Substitutions in a nanobody against a PIN domain nuclease

The target is the PIN domain nuclease of a toxin-antitoxin system from Longimicrobium.

Target sequence: MNRVLLDTHTFLWLTLEDGRLSSAARAMIDAEDTRALVSIVSLWEIGIKSGIGKLDLPDDFDSFVAAELRKRAIAILDLELAHVYRVHALPLHHRDPFDRMLVAQSLAEGIPVVGRDRELDAYGVDRRW

Starting nanobody, numbered sequentially along the chain: QVQLVESGGGLVQAGGSLRLSCAASGSFFRRARPGWYRQAPGKQRELVAAIDSKGTTNYADSVKGRFTISRDNAKNTVYLQMNSLKPGDTAVYYCNLRVNGLRGTENYWGQGTQVTVSS

Here is the predicted structure of the unmutated complex.
């Protein structure tokens, strides 16, 4: 079973049925031998932004997340202390703490990231799009 | 991309009614905050009515009680029912679709539809 980690935009574009999700990314996520993961950190970012009115969701945050994870069989990648140590050691290519933690999780777990953001390449992640 | 197509404008006598429609392409409509703006000749564009994803409405004072905004998520369409029209309602009416995304607010505008109210 191949695991892929969705970055936050990829998770949102997938769950909101947004056309910015590429056909290739959709095919990777839907492959039968693949398990899609979303980081708890991405869910936290979404929760913060929706709660302060800076991100519109089609339903309450709790309902949206529960329904979409179940519907699409997406698993949650939990945050571990090893991920925190790894993010601390990352070079300072950009400042978004959510993206930095996602990178750290990808590197620590050896899981490729599905994401359009080429800026993540500077960290040496296996980014697919 | 999101495309907005307005319809329902035209010429109407004072006291009459019109119903504006705005059909949105794409999958964003359910989470969006659609609205109607208008711009009369020589004036700034002003908000007329808005409705959020939960159905909460907001109206300009000048139209409250006369205009009703509604949405049909199944048809990706927002409506503006305009009753008791006055010559002062004459303007180009624009559909707007407002969506807060992860990195900021996205605004989409229609081309506008003319409403003319004769006295």
């Amino acid at each position: 079973m191949n695991r892929v980690l969705l970055d936050t935009h990829t998770f949102l574009w997938l769950t909101l049925e947004d056309g910015r999700l590429s056909s290739a990314a959709r095919a990777m996520i839907d492959a039968e031998d693949t398990r899609a993961l979303v980081s708890i950190v991405s869910l936290w970012e979404i929760g913060i932004k929706s709660g302060i009115g800076k991100l519109d969701l089609p339903d309450d945050f709790d309902s949206f997340v529960a329904a979409e994870l179940r519907k699409r069989a997406i698993a949650i990648l939990d945050l571990e202390l090893a991920h925190v140590y790894r993010v601390h050691a990352l070079p300072l290519h950009h400042r978004d703490p959510f993206d930095r933690m996602l990178v750290a999780q990808s590197l620590a777990e050896g899981i490729p990231v599905v994401g359009r953001d080429r800026e993540l390449d500077a960290y040496g992640v296996d980014r697919r799009w | 991309q999101v495309q907005l197509v307005e319809s329902g404008g035209g010429l109407v006598q004072a006291g009459g009614s019109l119903r504006l429609s705005c059909a949105a392409s794409g999958s964003f409509f359910r989470r969006a905050r659609p609205g109607w703006y208008r711009q009369a000749p020589g004036k700034q564009r002003e908000l007329v009515a808005a409705i959020d994803s939960k159905g909460t409405t907001n109206y300009a004072d000048s139209v409250k009680g006369r205009f009703t905004i509604s949405r049909d998520n199944a048809k990706n369409t927002v409506y503006l029912q305009m009753n008791s029209l006055k010559p002062g309602d004459t303007a180009v009416y624009y559909c707007n679709l407002r969506v807060n995304g992860l990195r900021g607010t996205e605004n989409y505008w229609g081309q506008g539809t003319q409403v003319t109210v004769s006295s």

The structures and binding effects described here are plausible, but all are predictions and none has been measured.

The first round makes R31L+E106D, and the variant ranks worse than the starting design, which remains the baseline. In CDR1, the binder's Arg31 lies against the target's Leu16, Asp56, Leu57 and Pro58 and hydrogen-bonds to the Asp56 backbone. In CDR3, Glu106 forms a salt bridge with the target's Arg20. Leucine cannot make that side-chain hydrogen bond, and aspartate keeps the charge of glutamate with less reach. Either change could matter, and the variant has no reliable pose from which to read new contacts.

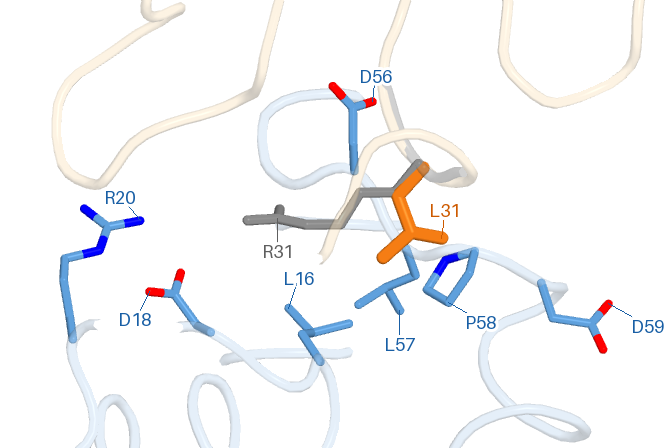
R31L overlaid on the baseline pose near target Leu16, Asp56 and Pro58, with the old side chain gray, the new one orange and target residues blue. In every panel, a dashed line is a polar contact in that particular model; the text follows the consensus of the predictions, so the two can differ.

The second round tries R103L alone, which ranks worse. The binder's Arg103, in CDR3, rests against the target's His9 and forms salt bridges with Asp96 and Asp99, although the target's positive Lys49 is also close. The leucine variant cannot be placed with confidence. The likely lesson is that pairing with these acidic residues is worth more than relieving the repulsion from Lys49.

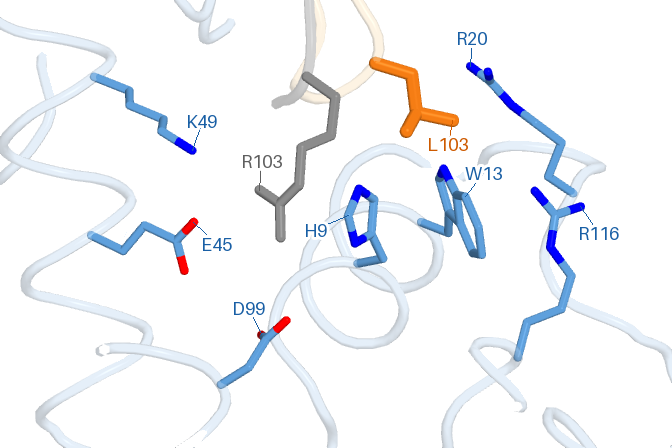
R103L with target His9, Glu45, Lys49 and Asp99.

With S27Y+R31I+L102R, the design ranks about the same, and the baseline stays. In CDR1, Ser27 only grazes the target's Leu16 and Glu17, whereas tyrosine covers the stretch from Leu16 to Gly19. Ile31 keeps contact with the target's Leu16, Asp56 and Pro58 but gives up Leu57 and the hydrogen bond.

In CDR3, Leu102 sits among the target's Thr8, His9, Leu12, Glu45 and Lys49, with its backbone hydrogen-bonded to Lys49. Arginine keeps most of this, adding a hydrogen bond to His9 and salt bridges to Glu45, Asp96 and Asp99. It also replaces the binder's Arg103 as the positive charge near Lys49. The extra contacts bring no net gain, perhaps because burying charged groups means stripping away their water.

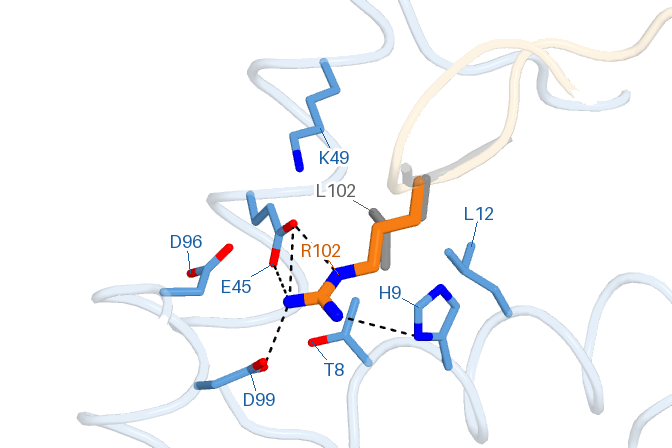
L102R with target His9, Glu45, Lys49, Asp96 and Asp99.

Next, R98N+L102R+E106G ranks worse. All of these lie in CDR3, where Arg98 only brushes the target's Asp56, and the variant's pose is uncertain. Since Arg102 was tolerated in the previous combination, suspicion falls more on its partners. Glycine at 106 cannot form the salt bridge to the target's Arg20 and may loosen the loop, but its effect is not separated from that of R98N.

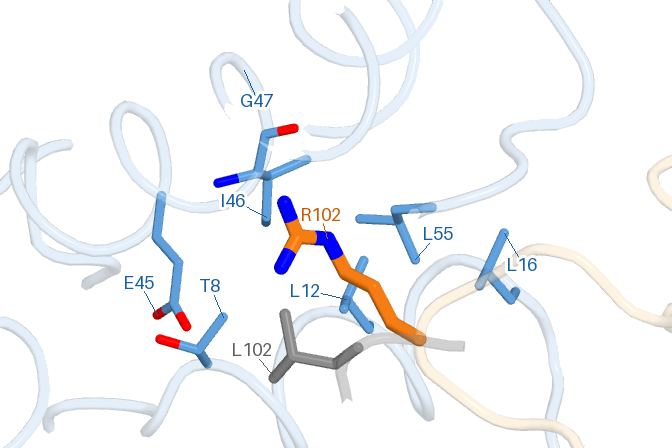
L102R overlaid on the baseline pose near target Thr8, Leu12 and Glu45.

The fifth round, F28L+R31I, ranks better and becomes the baseline. The binder's Phe28 in CDR1 has no consistent contact with the target, while leucine there lightly touches Asp18 and Arg20. Ile31 settles against the target's Asp56 and Pro58, without arginine's hydrogen bond or its contacts with Leu16 and Leu57. A compact, branched side chain plausibly suits the nonpolar proline ring. Still, the contacts do not clearly explain the gain, and neither substitution can claim it alone.

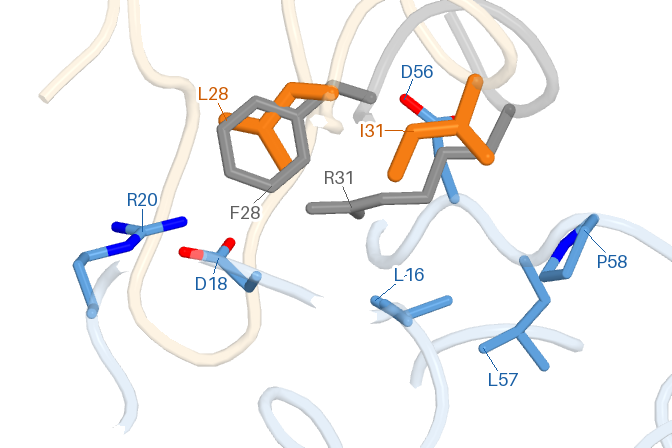
R31I and F28L with target Asp18, Arg20, Asp56 and Pro58.

L102Y ranks level with this baseline and is not kept. Tyrosine preserves the leucine's contacts with the target's Thr8, His9, Leu12 and Glu45 and the backbone hydrogen bond to Lys49. It also leans on Lys49 and hydrogen-bonds to Glu45. Meanwhile the binder's Arg103 loses a salt bridge to Glu45 that it makes in the current baseline, along with its closeness to Lys49. The pocket can evidently hold a ring, and the gains and losses may simply cancel.

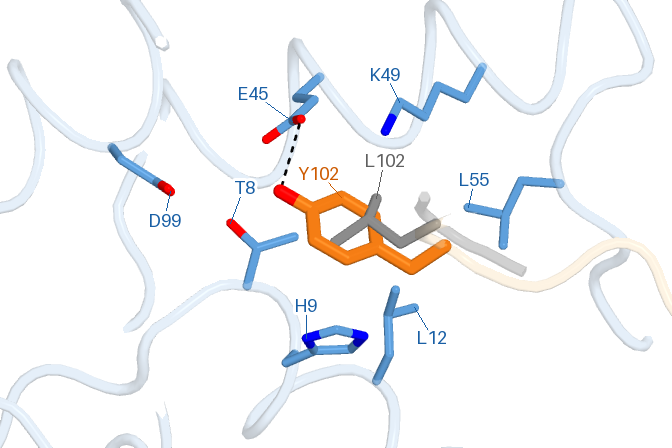
L102Y with target Thr8, His9, Leu12, Glu45 and Lys49.

The seventh round combines L28H+R33G in CDR1, and the result ranks worse. Histidine puts a polar ring where Leu28 skims the target's Asp18 and Arg20. Glycine removes the side chain of Arg33, which forms a salt bridge with the target's Asp56, and makes the backbone more flexible. With no dependable pose, the loss cannot be assigned to either position.

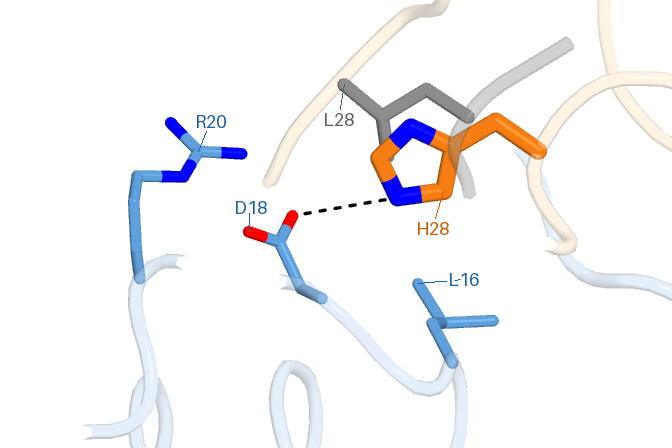
L28H with target Leu16, Asp18 and Arg20.

I31F+N100G ranks far worse. The binder's Asn100, in CDR3, is closely fitted to a target loop: its side chain hydrogen-bonds to the backbone of Gly53, it lies along Lys54, Leu55 and Asp56, and its own backbone hydrogen-bonds with Asp56. Glycine discards the side chain and may unsettle those backbone bonds. Phenylalanine at 31 also adds bulk beside the target's Pro58. Both could contribute, though no convincing complex emerges to show how.

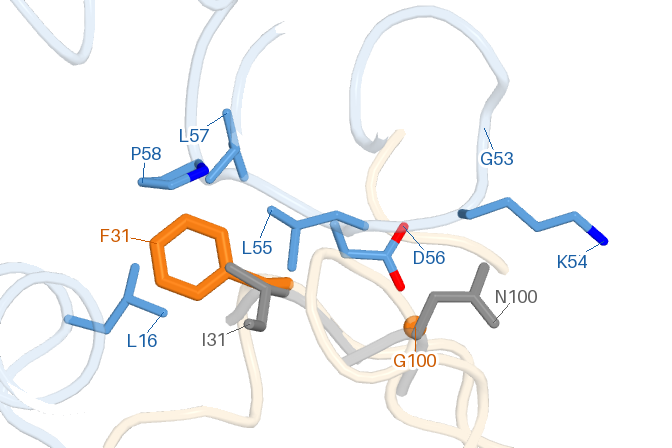
N100G and I31F overlaid on the baseline pose near target Gly53 through Pro58.

The ninth round makes L102F, which ranks worse and leaves the binding pose in doubt. Size alone is a poor explanation, because the larger tyrosine fits the same pocket beside the target's Leu12 and Glu45. Phenylalanine lacks the hydroxyl that lets tyrosine hydrogen-bond to Glu45. One reading is that this partly polar pocket accepts compact leucine, but takes a larger side chain only if it offers the target a suitable polar partner.

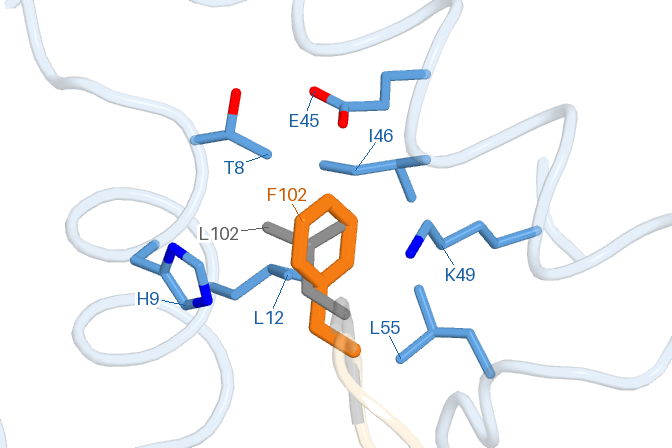
L102F with target Thr8, His9, Leu12 and Glu45.

On its own, N100I ranks worse. Isoleucine is close to asparagine in size, but it cannot hydrogen-bond to the backbone of the target's Gly53, and its branching near the main chain may disturb the pairing with Asp56. The new arrangement is uncertain. This single substitution does suggest that position 100 needs the shape and polarity of asparagine, and that merely filling the space is insufficient.

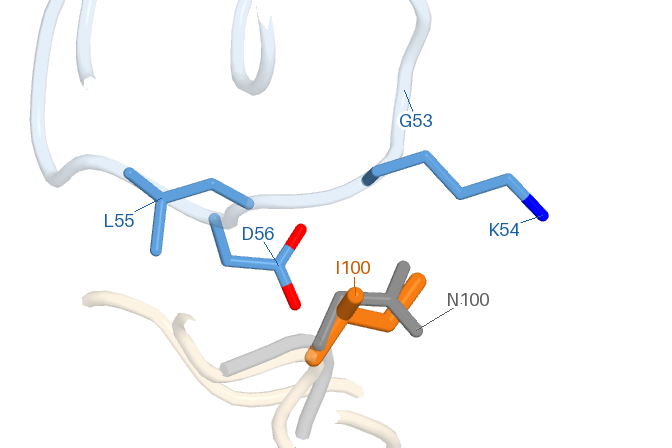
N100I with target Gly53, Lys54, Leu55 and Asp56.

In the eleventh round, R30Y+G101Y+L102Y ranks far worse. In the baseline, the binder's Arg30 in CDR1 just reaches the target's Pro58, and Gly101 in CDR3 has slight contact with Lys54 and Leu55. Tyr102 alone was neutral, so the trouble probably comes from the other tyrosines or from crowding neighboring rings into CDR3. The variant yields no trustworthy pose to settle the question.

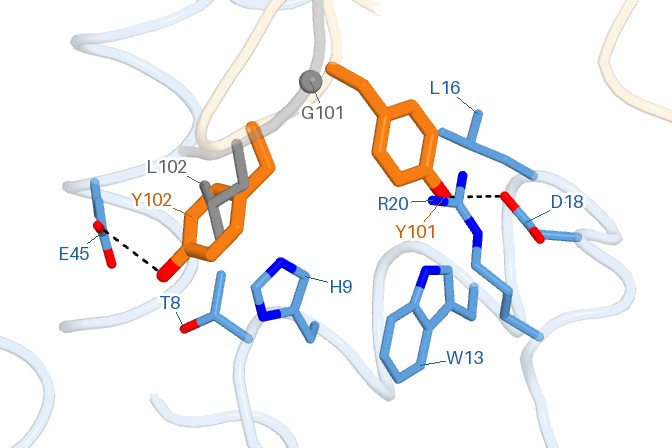
L102Y and G101Y with target His9, Trp13, Leu16, Arg20 and Glu45.

N100L+L102D+Y108E also ranks far worse, with no clear placement on the target. Leucine at 100 removes the amide that bonds to the target's Gly53. Aspartate at 102 brings a negative charge to a pocket bordered by the target's Glu45, with Asp96 and Asp99 nearby, so repulsion is likely. Tyr108, at the end of CDR3, has only a glancing contact with the target's Arg20, and any effect of glutamate there is hidden by the other changes.

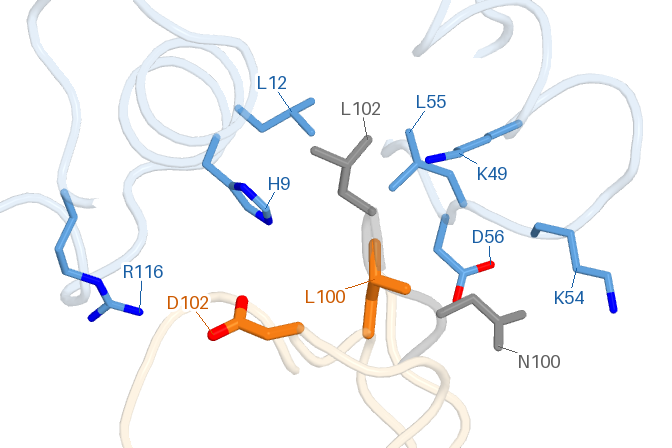
N100L and L102D overlaid on the baseline pose near target His9, Leu12, Lys49 and Asp56.

The thirteenth round brings G101N+L102F+E106R, and the design ranks far worse. Phe102 is already unfavorable alone. Arginine at 106 would turn the salt bridge with the target's Arg20 into a meeting of like charges, while Asn101 adds a polar group near the target's Lys54 and Leu55. The charge reversal is a reasonable suspect for the deeper drop, but the pose is unresolved and that substitution is not tested separately.

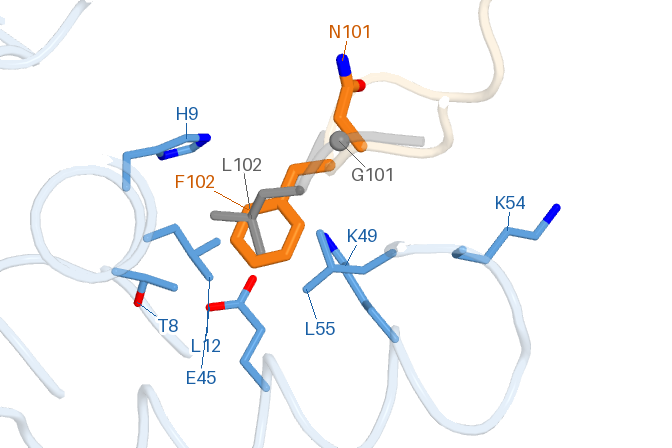
L102F and G101N with target Leu12, Glu45, Lys54 and Leu55.

R30W ranks worse than the baseline. Arg30 makes only marginal contact with the target's Pro58, and although tryptophan can stack against proline, no well-defined complex supports that here. The old contact does little to explain the loss. A large, rigid ring may distort CDR1, which would also fit the earlier combination containing Tyr30.

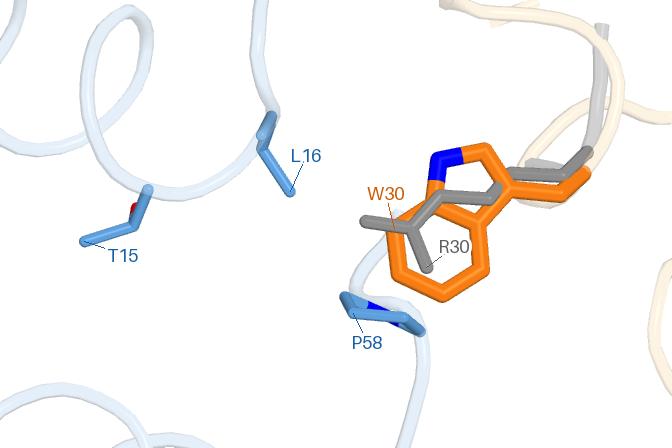
R30W with target Thr15, Leu16 and Pro58.

With R33N, the design ranks about the same, so Arg33 stays. Its salt bridge to the target's Asp56 becomes a hydrogen bond from asparagine, and the binder's Asn100 gains a further hydrogen bond to Asp56. That aspartate seems equally well served by neutral donors. The result also cautions against blaming the L28H+R33G outcome simply on the missing positive charge.

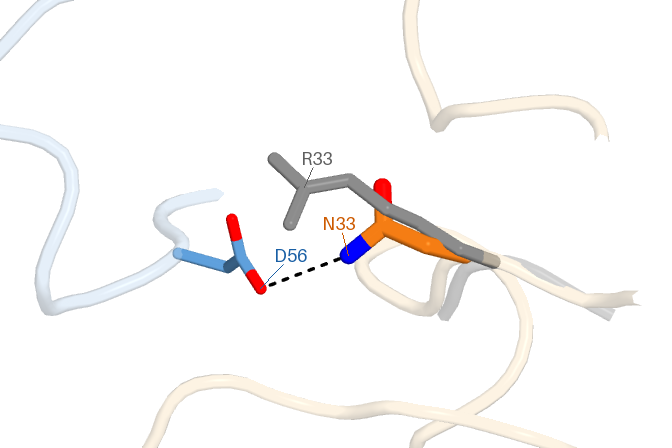
R33N with target Asp56.

The sixteenth round makes G101V, which ranks better and is carried forward. Valine keeps glycine's light contact with the target's Lys54 and Leu55 and extends it to Arg20. So little added contact hardly explains the improvement. Valine restricts the backbone much more than glycine does, so it may steady CDR3 between Asn100 and Leu102 while offering a small nonpolar surface to the target's Leu55.

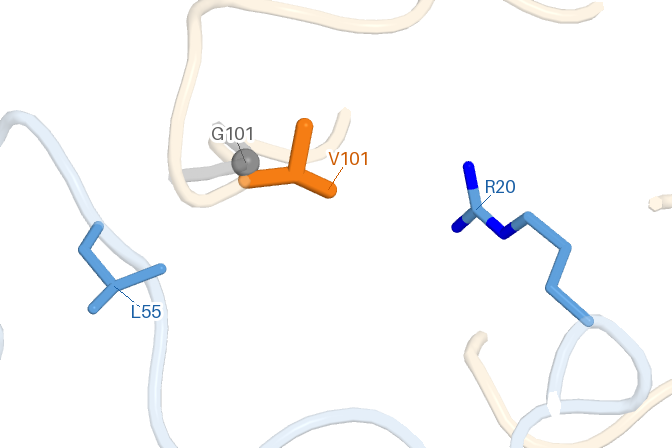
G101V with target Arg20 and Leu55.

P34L+S53K+T56I ranks better and becomes the baseline in turn. Neither position 34 in CDR1 nor position 56 in CDR2 has steady contact with the target, before or after. In CDR2, Ser53 likewise makes none, but the longer lysine reaches the backbone of the target's Leu57 and hydrogen-bonds to it.

The contacts around the target's Asp56 change too: the binder's Val99 now presses against it, Asn100 gains a hydrogen bond to it, and Arg33 loses its salt bridge. Replacing the proline may let the loops shift, and the lysine may help secure them, but the gain belongs to the set as a whole.

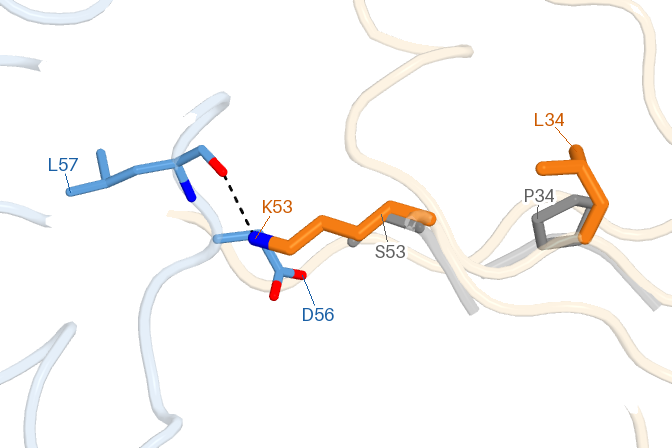
S53K and P34L with target Asp56 and Leu57.

The eighteenth round tries L28F+D52T+V101L, which ranks worse and is dropped. Phe28 lies against the target's Asp18, where leucine lightly touched both Asp18 and Arg20. Position 52 in CDR2 has no lasting target contact as either aspartate or threonine. Leu101 adds a faint contact with the target's Leu16 to those valine made. These small differences do not account for the decline, which may instead reflect changes in loop shape.

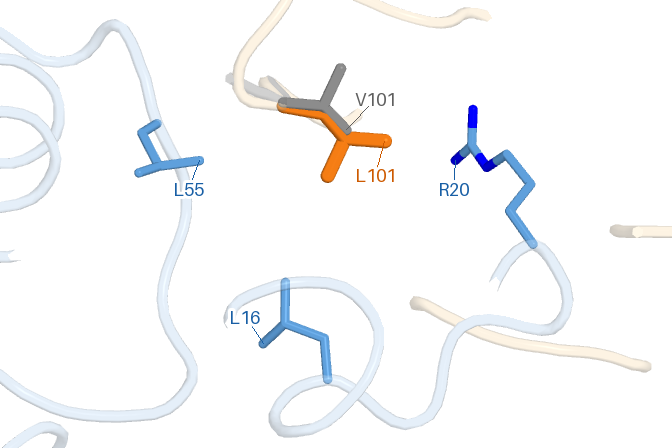
V101L with target Leu16, Arg20 and Leu55.

The best design overall is therefore the one from the seventeenth round, carrying F28L+R31I+P34L+S53K+T56I+G101V. It ranks far better than the start, and its predicted interface is moderately confident.

Final nanobody sequence: QVQLVESGGGLVQAGGSLRLSCAASGSLFRIARLGWYRQAPGKQRELVAAIDKKGITNYADSVKGRFTISRDNAKNTVYLQMNSLKPGDTAVYYCNLRVNVLRGTENYWGQGTQVTVSS

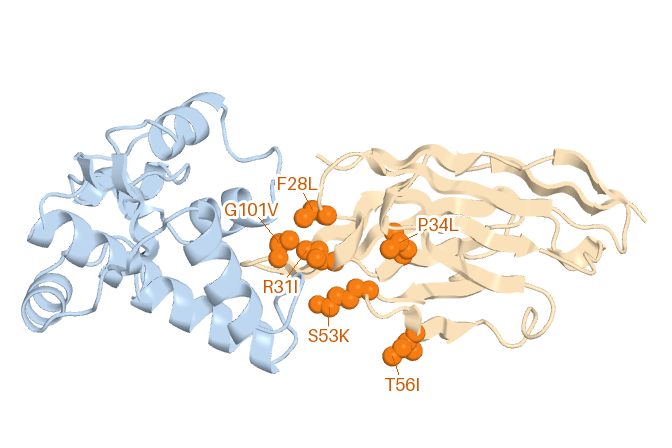
The whole final complex, with the target pale blue, the binder pale orange and the side chains that differ from the start as orange spheres.

Against this target, the predictions favor an interface carried by CDR3. The binder's Asn100 supplies hydrogen bonds to the target's Gly53 and Asp56, with Val99 alongside and a small, branched Val101 next in the loop. Leu102 fills the pocket formed by the target's Thr8, His9, Leu12 and Glu45, where tyrosine, or arginine in one combination, is tolerated without gain. Position 103 needs a positive side chain for the target's Glu45, Asp96 and Asp99. Glu106 pairs with the target's Arg20 and is best retained, although it was only ever changed in combinations.

Around that core, the predictions favor Ile31 against the target's Pro58, together with Leu28, and Lys53 reaching the Leu57 backbone, together with Leu34 and Ile56. The binder's Ser27 hydrogen-bonds to the backbone of the target's Leu16 and Glu17, while the salt bridge from position 33 appears dispensable. The predictions argue against a nonpolar replacement for Asn100 or Arg103, phenylalanine at 102 and tryptophan at 30. On the weaker evidence of combined substitutions, they also disfavor glycine at 100, large side chains at 101, a negative charge at 102 and a positive charge at 106.